Designing a minibinder against a Vulcanisaeta SpoVT-AbrB protein

A histidine on a loop marks one edge of this site, which continues across neighbouring strands and loops to two short helical stretches. The target is a SpoVT-AbrB domain-containing protein from Vulcanisaeta, possibly just one domain of it.

Target sequence: MTFTEEIKVGRKGLPVNELPYTIKVYINNQVLVPANLVRSLGLDKVKYVSVIMEYNGYKIEVDNVKLLRTRHTASRQFTIPKEIREKYGIRPFDNVTIHMIIPRQAPPPLKN

Starting binder, 68 residues: MTKAEIIRKVGKENGIPEEIIELHIDDAQDVYEDYKEVKINSGSDDYFDFEEYFANSHILFIKDELAQ

Predicted structure:
């Protein structure tokens, strides 16, 4: 096995253009959706998604989360809700596997 | 920290030229407001301040773009 970590620094990560993919949860409980996957799934204009993910053998549905985006990149990020993290014990730097990303409409406004 | 100090620190920590960091930081304030909104709407008050957000969350956008 050839260790190629220096080749990957300063490049797009793994060419992730299809589901499923496995990725670490980042320190603030954010999950990156790599640019190649956003493009291949046609998510460019999608603001909200539901996500089906797997962690420690559990199939977990994360409903109607907002995709964070920037003008300069095609990648997105979403936040794993606190309730989900606490229920399943998901911690920063754990691996999760993303199985589905389903476009959704914006949630209704919170009731006054 | 000032914007210039953030740019210098984050560029140094990640080995990314300051010119690239500067391009992304101008956009990042708007994205940070969305990040805060998501945290607040999910019932969480413990979100990062802008400096921490940029250095620890927003940087992932930049790294994914540069990895090509």
């Amino acid at each position: 096995m050839t260790f190629t970590e220096e080749i990957k620094v300063g490049r797009k990560g793994l060419p992730v253009n299809e589901l499923p993919y496995t990725i670490k949860v980042y320190i603030n409980n954010q999950v990156l959706v790599p640019a190649n996957l956003v493009r291949s799934l046609g998510l460019d204009k999608v603001k909200y998604v539901s996500v089906i993910m797997e962690y420690n053998g559990y199939k977990i549905e994360v409903d109607n989360v907002k995709l964070l985006r920037t003008r300069h990149t095609a990648s997105r990020q979403f936040t794993i809700p606190k309730e989900i993290r606490e229920k399943y014990g998901i911690r920063p730097f754990d691996n999760v596997t993303i199985h589905m990303i389903i476009p959704r409409q914006a949630p209704p406004p919170l009731k006054n | 920290m000032t914007k210039a100090e953030i740019i210098r620190k984050v560029g140094k920590e990640n080995g990314i030229p300051e010119e690239i960091i500067e391009l992304h930081i101008d956009d990042a304030q708007d994205v940070y407001e969305d990040y805060k909104e998501v945290k607040i709407n999910s019932g969480s008050d413990d979100y990062f301040d802008f400096e921490e957000y940029f250095a620890n969350s927003h940087i992932l956008f930049i790294k994914d773009e540069l990895a090509q």

All structures here are computed, and every change in binding reflects how a prediction model rates the interface, with nothing measured. Mutations are always in the binder, whose second and third helices and connecting loop face the target. Each mutant is made from, and compared with, the current lead, initially the starting design.

S42N changes a helix 2 serine with no steady target contact. The mutant ranks about the same and is not kept. The asparagine only brushes target T79, P81 and K82.

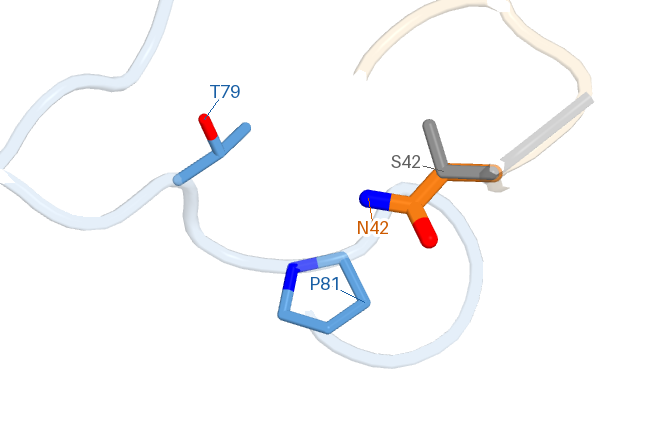
S42N near target T79 and P81, with the old side chain gray, the new one orange and the target's residues blue. These views use one predicted model apiece and draw its polar contacts as dashes; the description keeps to bonds found in a majority of the models.

D27Y replaces a helix 2 aspartate that hydrogen bonds to target T70 and the R71 backbone and lies against R71 and H72. Predicted affinity decreases sharply, and the binder cannot be reliably placed. A bulky, neutral ring probably cannot reproduce the small carboxylate's bonds to this loop.

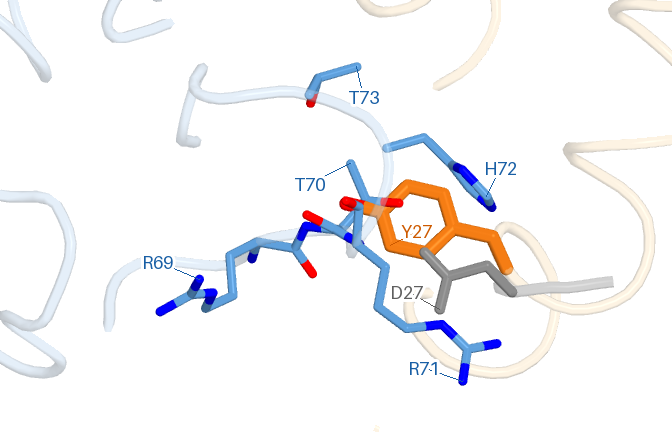
D27Y overlaid on the lead's pose, with target residues R69 to T73.

L23Y/S57K alters both helices. L23 rests on target H72 and makes a backbone hydrogen bond to it, while S57 bonds to target N28 and, through its backbone, Q77. The mutant ranks far worse. Its pose is uncertain, and either mutation could be responsible.

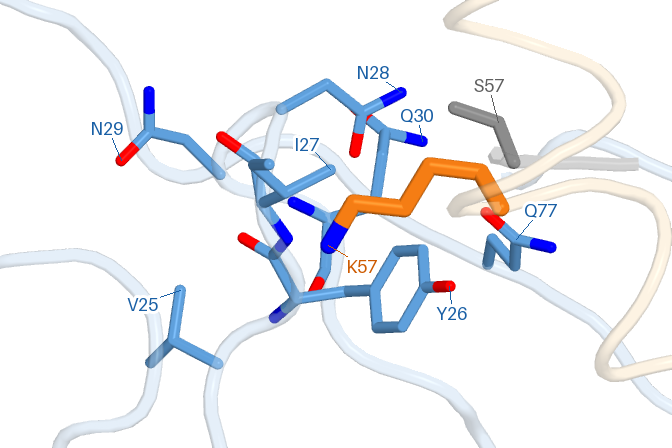
S57K overlaid on the lead's pose, with target V25 to Q30 and Q77.

F61L/E65L changes helix 3, where F61 spans target L68 to T70 and S75 to Q77, and E65 touches T73. This is expected to be a much weaker binder, with no dependable pose. Losing the broad aromatic surface is a plausible cause, although E65L may contribute.

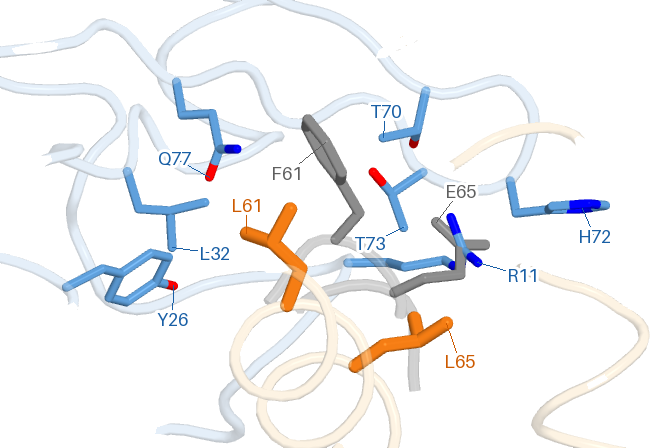
F61L/E65L with target residues including T70, T73 and Q77.

S42N/S44Y pairs the earlier asparagine with a mutation in the connecting loop. Neither serine has a steady target contact. The mutant is predicted to bind better and becomes the current lead. Y44 lies across target T79, P81 and K82 and hydrogen bonds to the K82 backbone, while binder D46 gains a salt bridge to target R85. Since S42N alone changed little, the tyrosine probably earns the gain by covering proline and the hydrocarbon part of lysine.

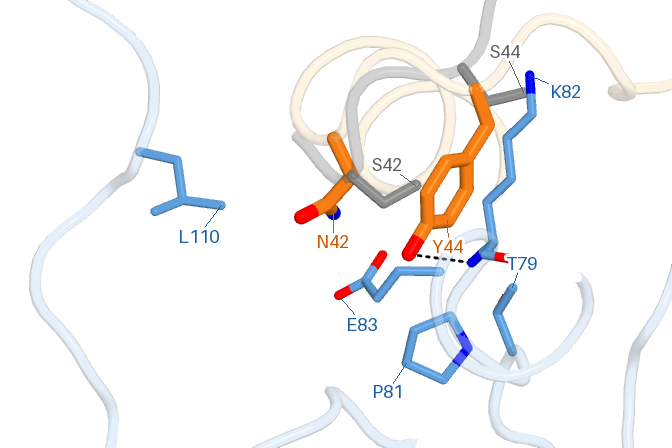
S42N/S44Y with target T79, P81, K82, E83 and L110.

D27E/D34G changes two helix 2 aspartates. D27 grips target T70 to H72, now including a salt bridge to R71, and D34 pairs with target K66. The mutant ranks worse. E27 still bonds to the loop, reaching H72, but the T70 hydrogen bond and both salt bridges disappear. Those losses may explain the result, as may glycine's tendency to loosen helices.

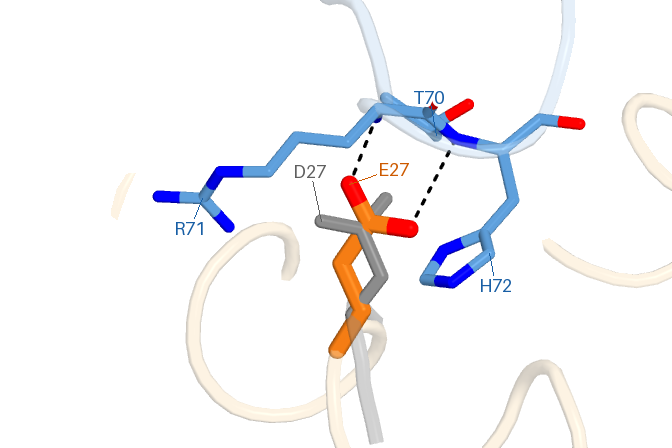
D27E with target T70, R71 and H72.

S57I replaces the helix 3 serine bonded to target N28 and Q77. Predicted affinity increases, and this mutant takes over as the current lead. Isoleucine keeps the backbone bond to Q77 and nestles against N28 and Q30, while binder K39 and D46 gain hydrogen bonds to N28, though D46 loses its salt bridge. A branched hydrophobic side chain seems to fill this space well, with neighbours satisfying the polar groups.

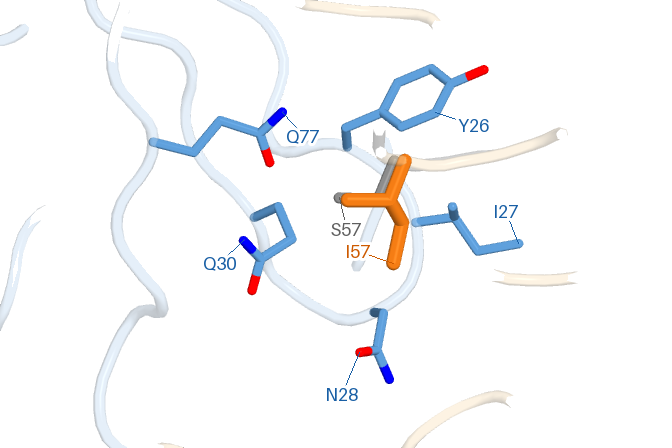
S57I with target Y26, I27, N28, Q30 and Q77.

Y44M/D64N changes the tyrosine covering target T79, P81 and K82, and a helix 3 aspartate that touches target L32 and S75 and bonds to the A35 backbone. The mutant is predicted to bind far worse, and its placement is unresolved. Losing either the ring or the charge could be to blame.

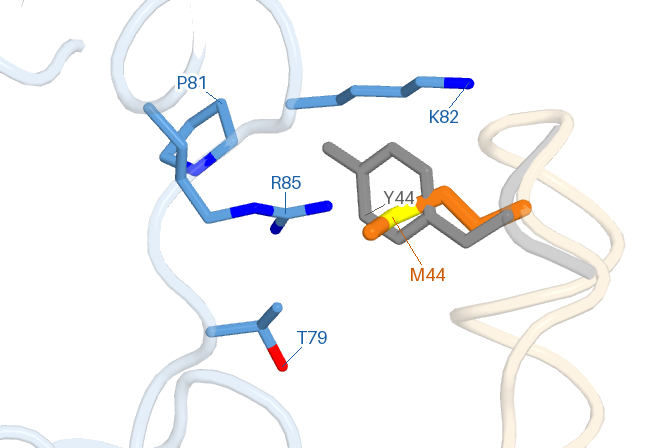
Y44M overlaid on the lead's pose, with target T79, P81, K82 and R85.

L23F/D34S changes two helix 2 residues that, in the current lead, only graze target H72 and L68 respectively. The mutant ranks far better and is carried forward. F23 sits against H72, while S34 still only grazes L68. Elsewhere, binder Y35 meets target Q30, and D46 adds contacts with N28 and N29. Ring against ring is an attractive explanation, but neither mutation is tested alone, and tyrosine at 23 was part of an unfavourable pair.

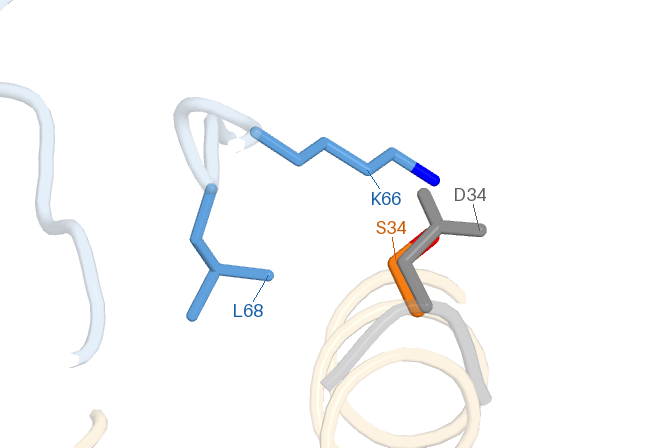
D34S with target K66 and L68.

Y47R/H58V alters a loop tyrosine just in reach of target N28 and a helix 3 histidine just in reach of target T70. Predicted affinity falls steeply, leaving no trustworthy pose. Such slight contacts do not explain it; these residues may support the binder's own fold.

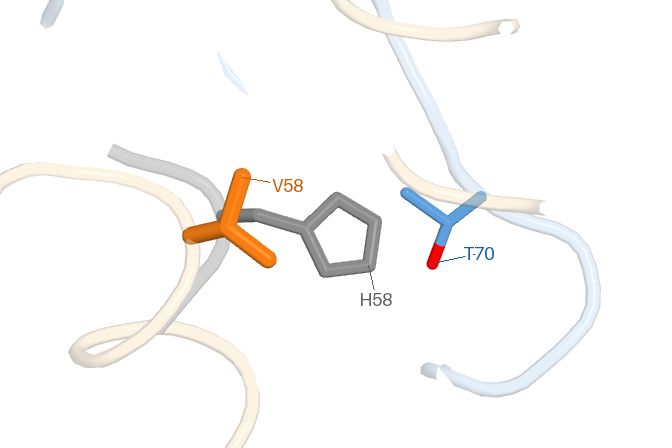
H58V beside target T70.

K39H/K63Q replaces a helix 2 lysine that hydrogen bonds to target Q30 and the N28 backbone, and a helix 3 lysine with no steady contact. The expected result is a much weaker binder. H39 makes neither bond, Q63 stays out of contact, and binder D46 loses contacts with N28 and N29. Histidine probably lacks the reach to serve this polar cluster, though K63Q is not excluded.

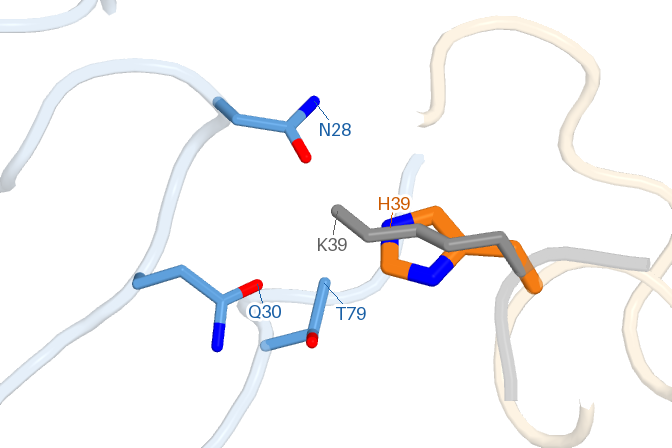
K39H with target N28, Q30 and T79.

V31L/Y53N changes a helix 2 valine seated on target L68, R69 and T70, and a helix 3 tyrosine that skims L68. This mutant ranks much worse. The binder shifts: L31 loses R69, N53 contacts target N28, and binder D27 lets go of R71. Either crowding by leucine or removal of the tyrosine could drive the movement.

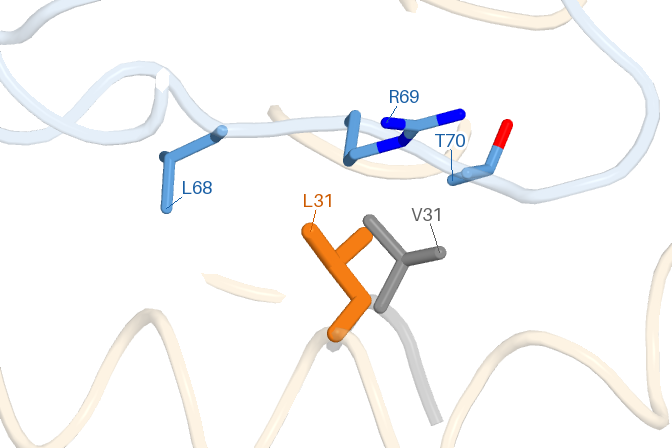
V31L with target L68, R69 and T70.

D64S/E65D shortens two helix 3 side chains. D64 contacts target L32, S75 and the A35 backbone, while E65 touches T73 and bonds to the A74 backbone. The mutant is predicted to bind much worse, and the model finds no convincing placement. The shorter groups may fall short of their backbone partners.

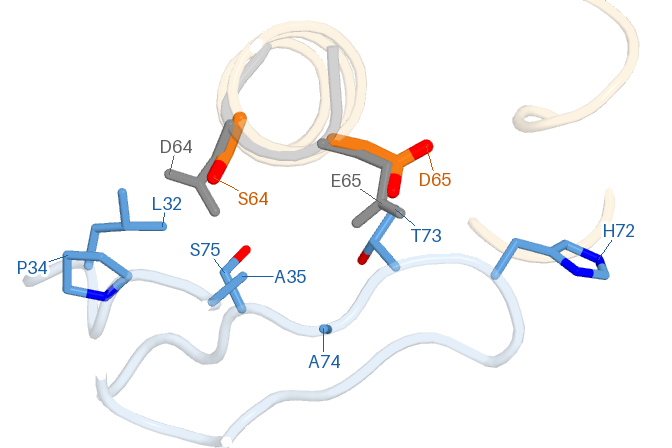
D64S/E65D overlaid on the lead's pose, with target L32, P34, A35 and H72 to S75.

L60E replaces a helix 3 leucine resting on target Y26. Predicted affinity decreases. The glutamate keeps that contact and even adds a hydrogen bond to Y26, but one bond may not repay the cost of stripping water from a charge.

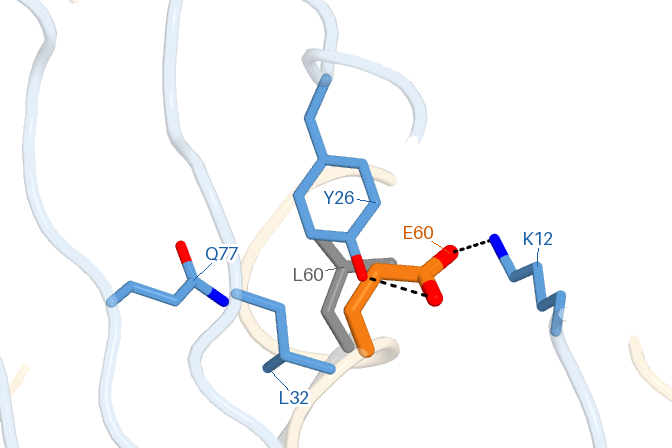
L60E with target K12, Y26, L32 and Q77.

Q68W changes the binder's terminal glutamine, which hydrogen bonds to target R39. The mutant ranks worse. Tryptophan finds no steady contact, so it apparently gives up a bond for nothing.

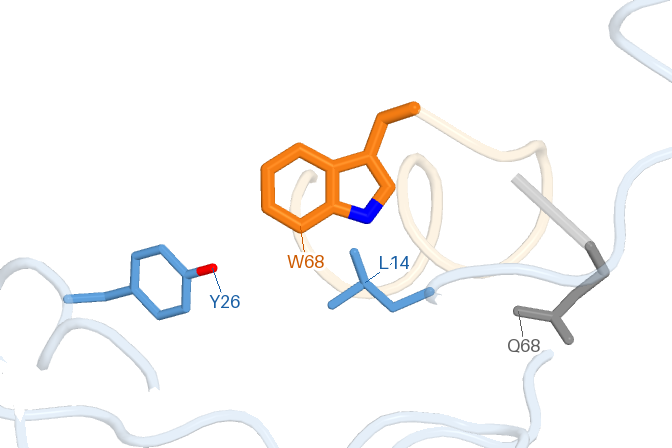
Q68W with the previous binder overlaid on the new pose, showing target L14 and Y26.

D46E/Y53D changes the loop aspartate that bonds to target N28 and N29 and again pairs with R85, together with the tyrosine near target L68. A far weaker binder is expected. The pose shifts, E46 retains only a glancing contact with R85, D53 meets N28, and binder V31 leaves target L68 to T70. Both mutants lacking Y53 move, suggesting that it helps set the pose, although each carries a second mutation.

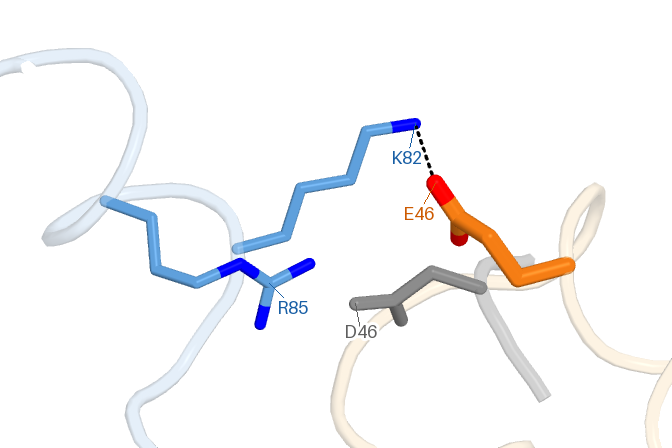
D46E with the previous binder overlaid on the new pose, showing target K82 and R85.

H58Q/L60N changes the helix 3 residues that lightly touch target T70 and rest on target Y26, respectively. The mutant ranks far worse, with its position left uncertain. This fits a preference for a nonpolar residue at 60, but H58Q may also matter.

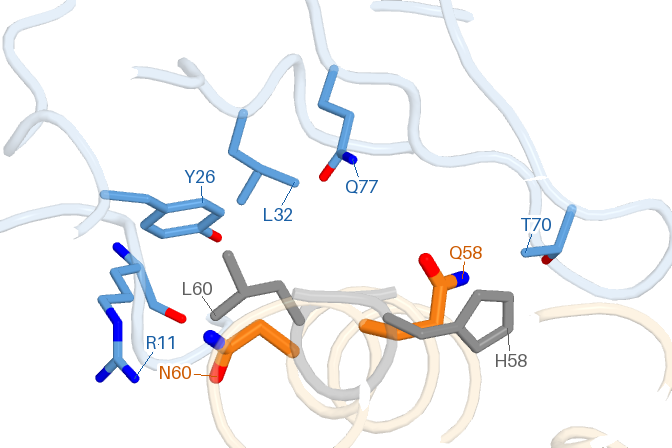
H58Q/L60N with target R11, Y26, L32, T70 and Q77.

The best design overall is therefore L23F/D34S/S42N/S44Y/S57I. It ranks far better than the start, and its interface is predicted with confidence.

Final sequence: MTKAEIIRKVGKENGIPEEIIEFHIDDAQDVYESYKEVKINNGYDDYFDFEEYFANIHILFIKDELAQ

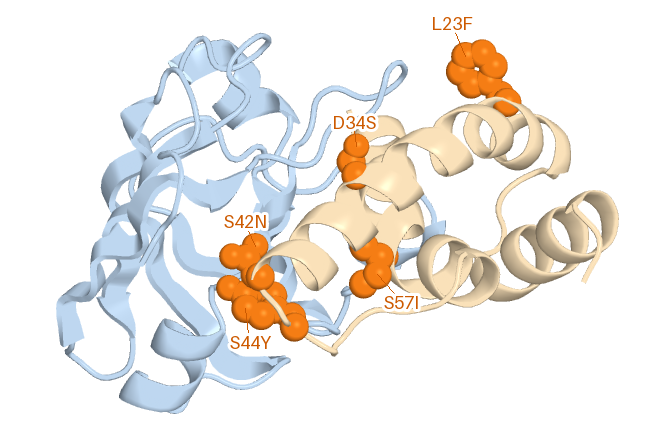
The final complex, with the target pale blue, the binder pale orange and the side chains that differ from the start as orange spheres.

For this target, the predictions favor nonpolar surface at several binder positions: tyrosine at 44 over target P81 and K82, isoleucine at 57 by target Q30, and leucine at 60 on target Y26. They also favor a small carboxylate at 27 against the target's R71 and H72 loop.

Evidence from paired mutations is less direct. It supports phenylalanine at 23 on target H72, together with serine at 34, and keeping V31 and F61 against the target's L68 to Q77 segment. It also supports keeping K39 and D46 around target N28, and D64 and E65 within reach of the target backbone.

The predictions argue against a bulky ring at 27, a negative charge at 60, and trading Q68's hydrogen bond for tryptophan. Lightly contacting residues such as binder Y47, Y53 and H58 also deserve caution, since every pair that changes one ranks far worse.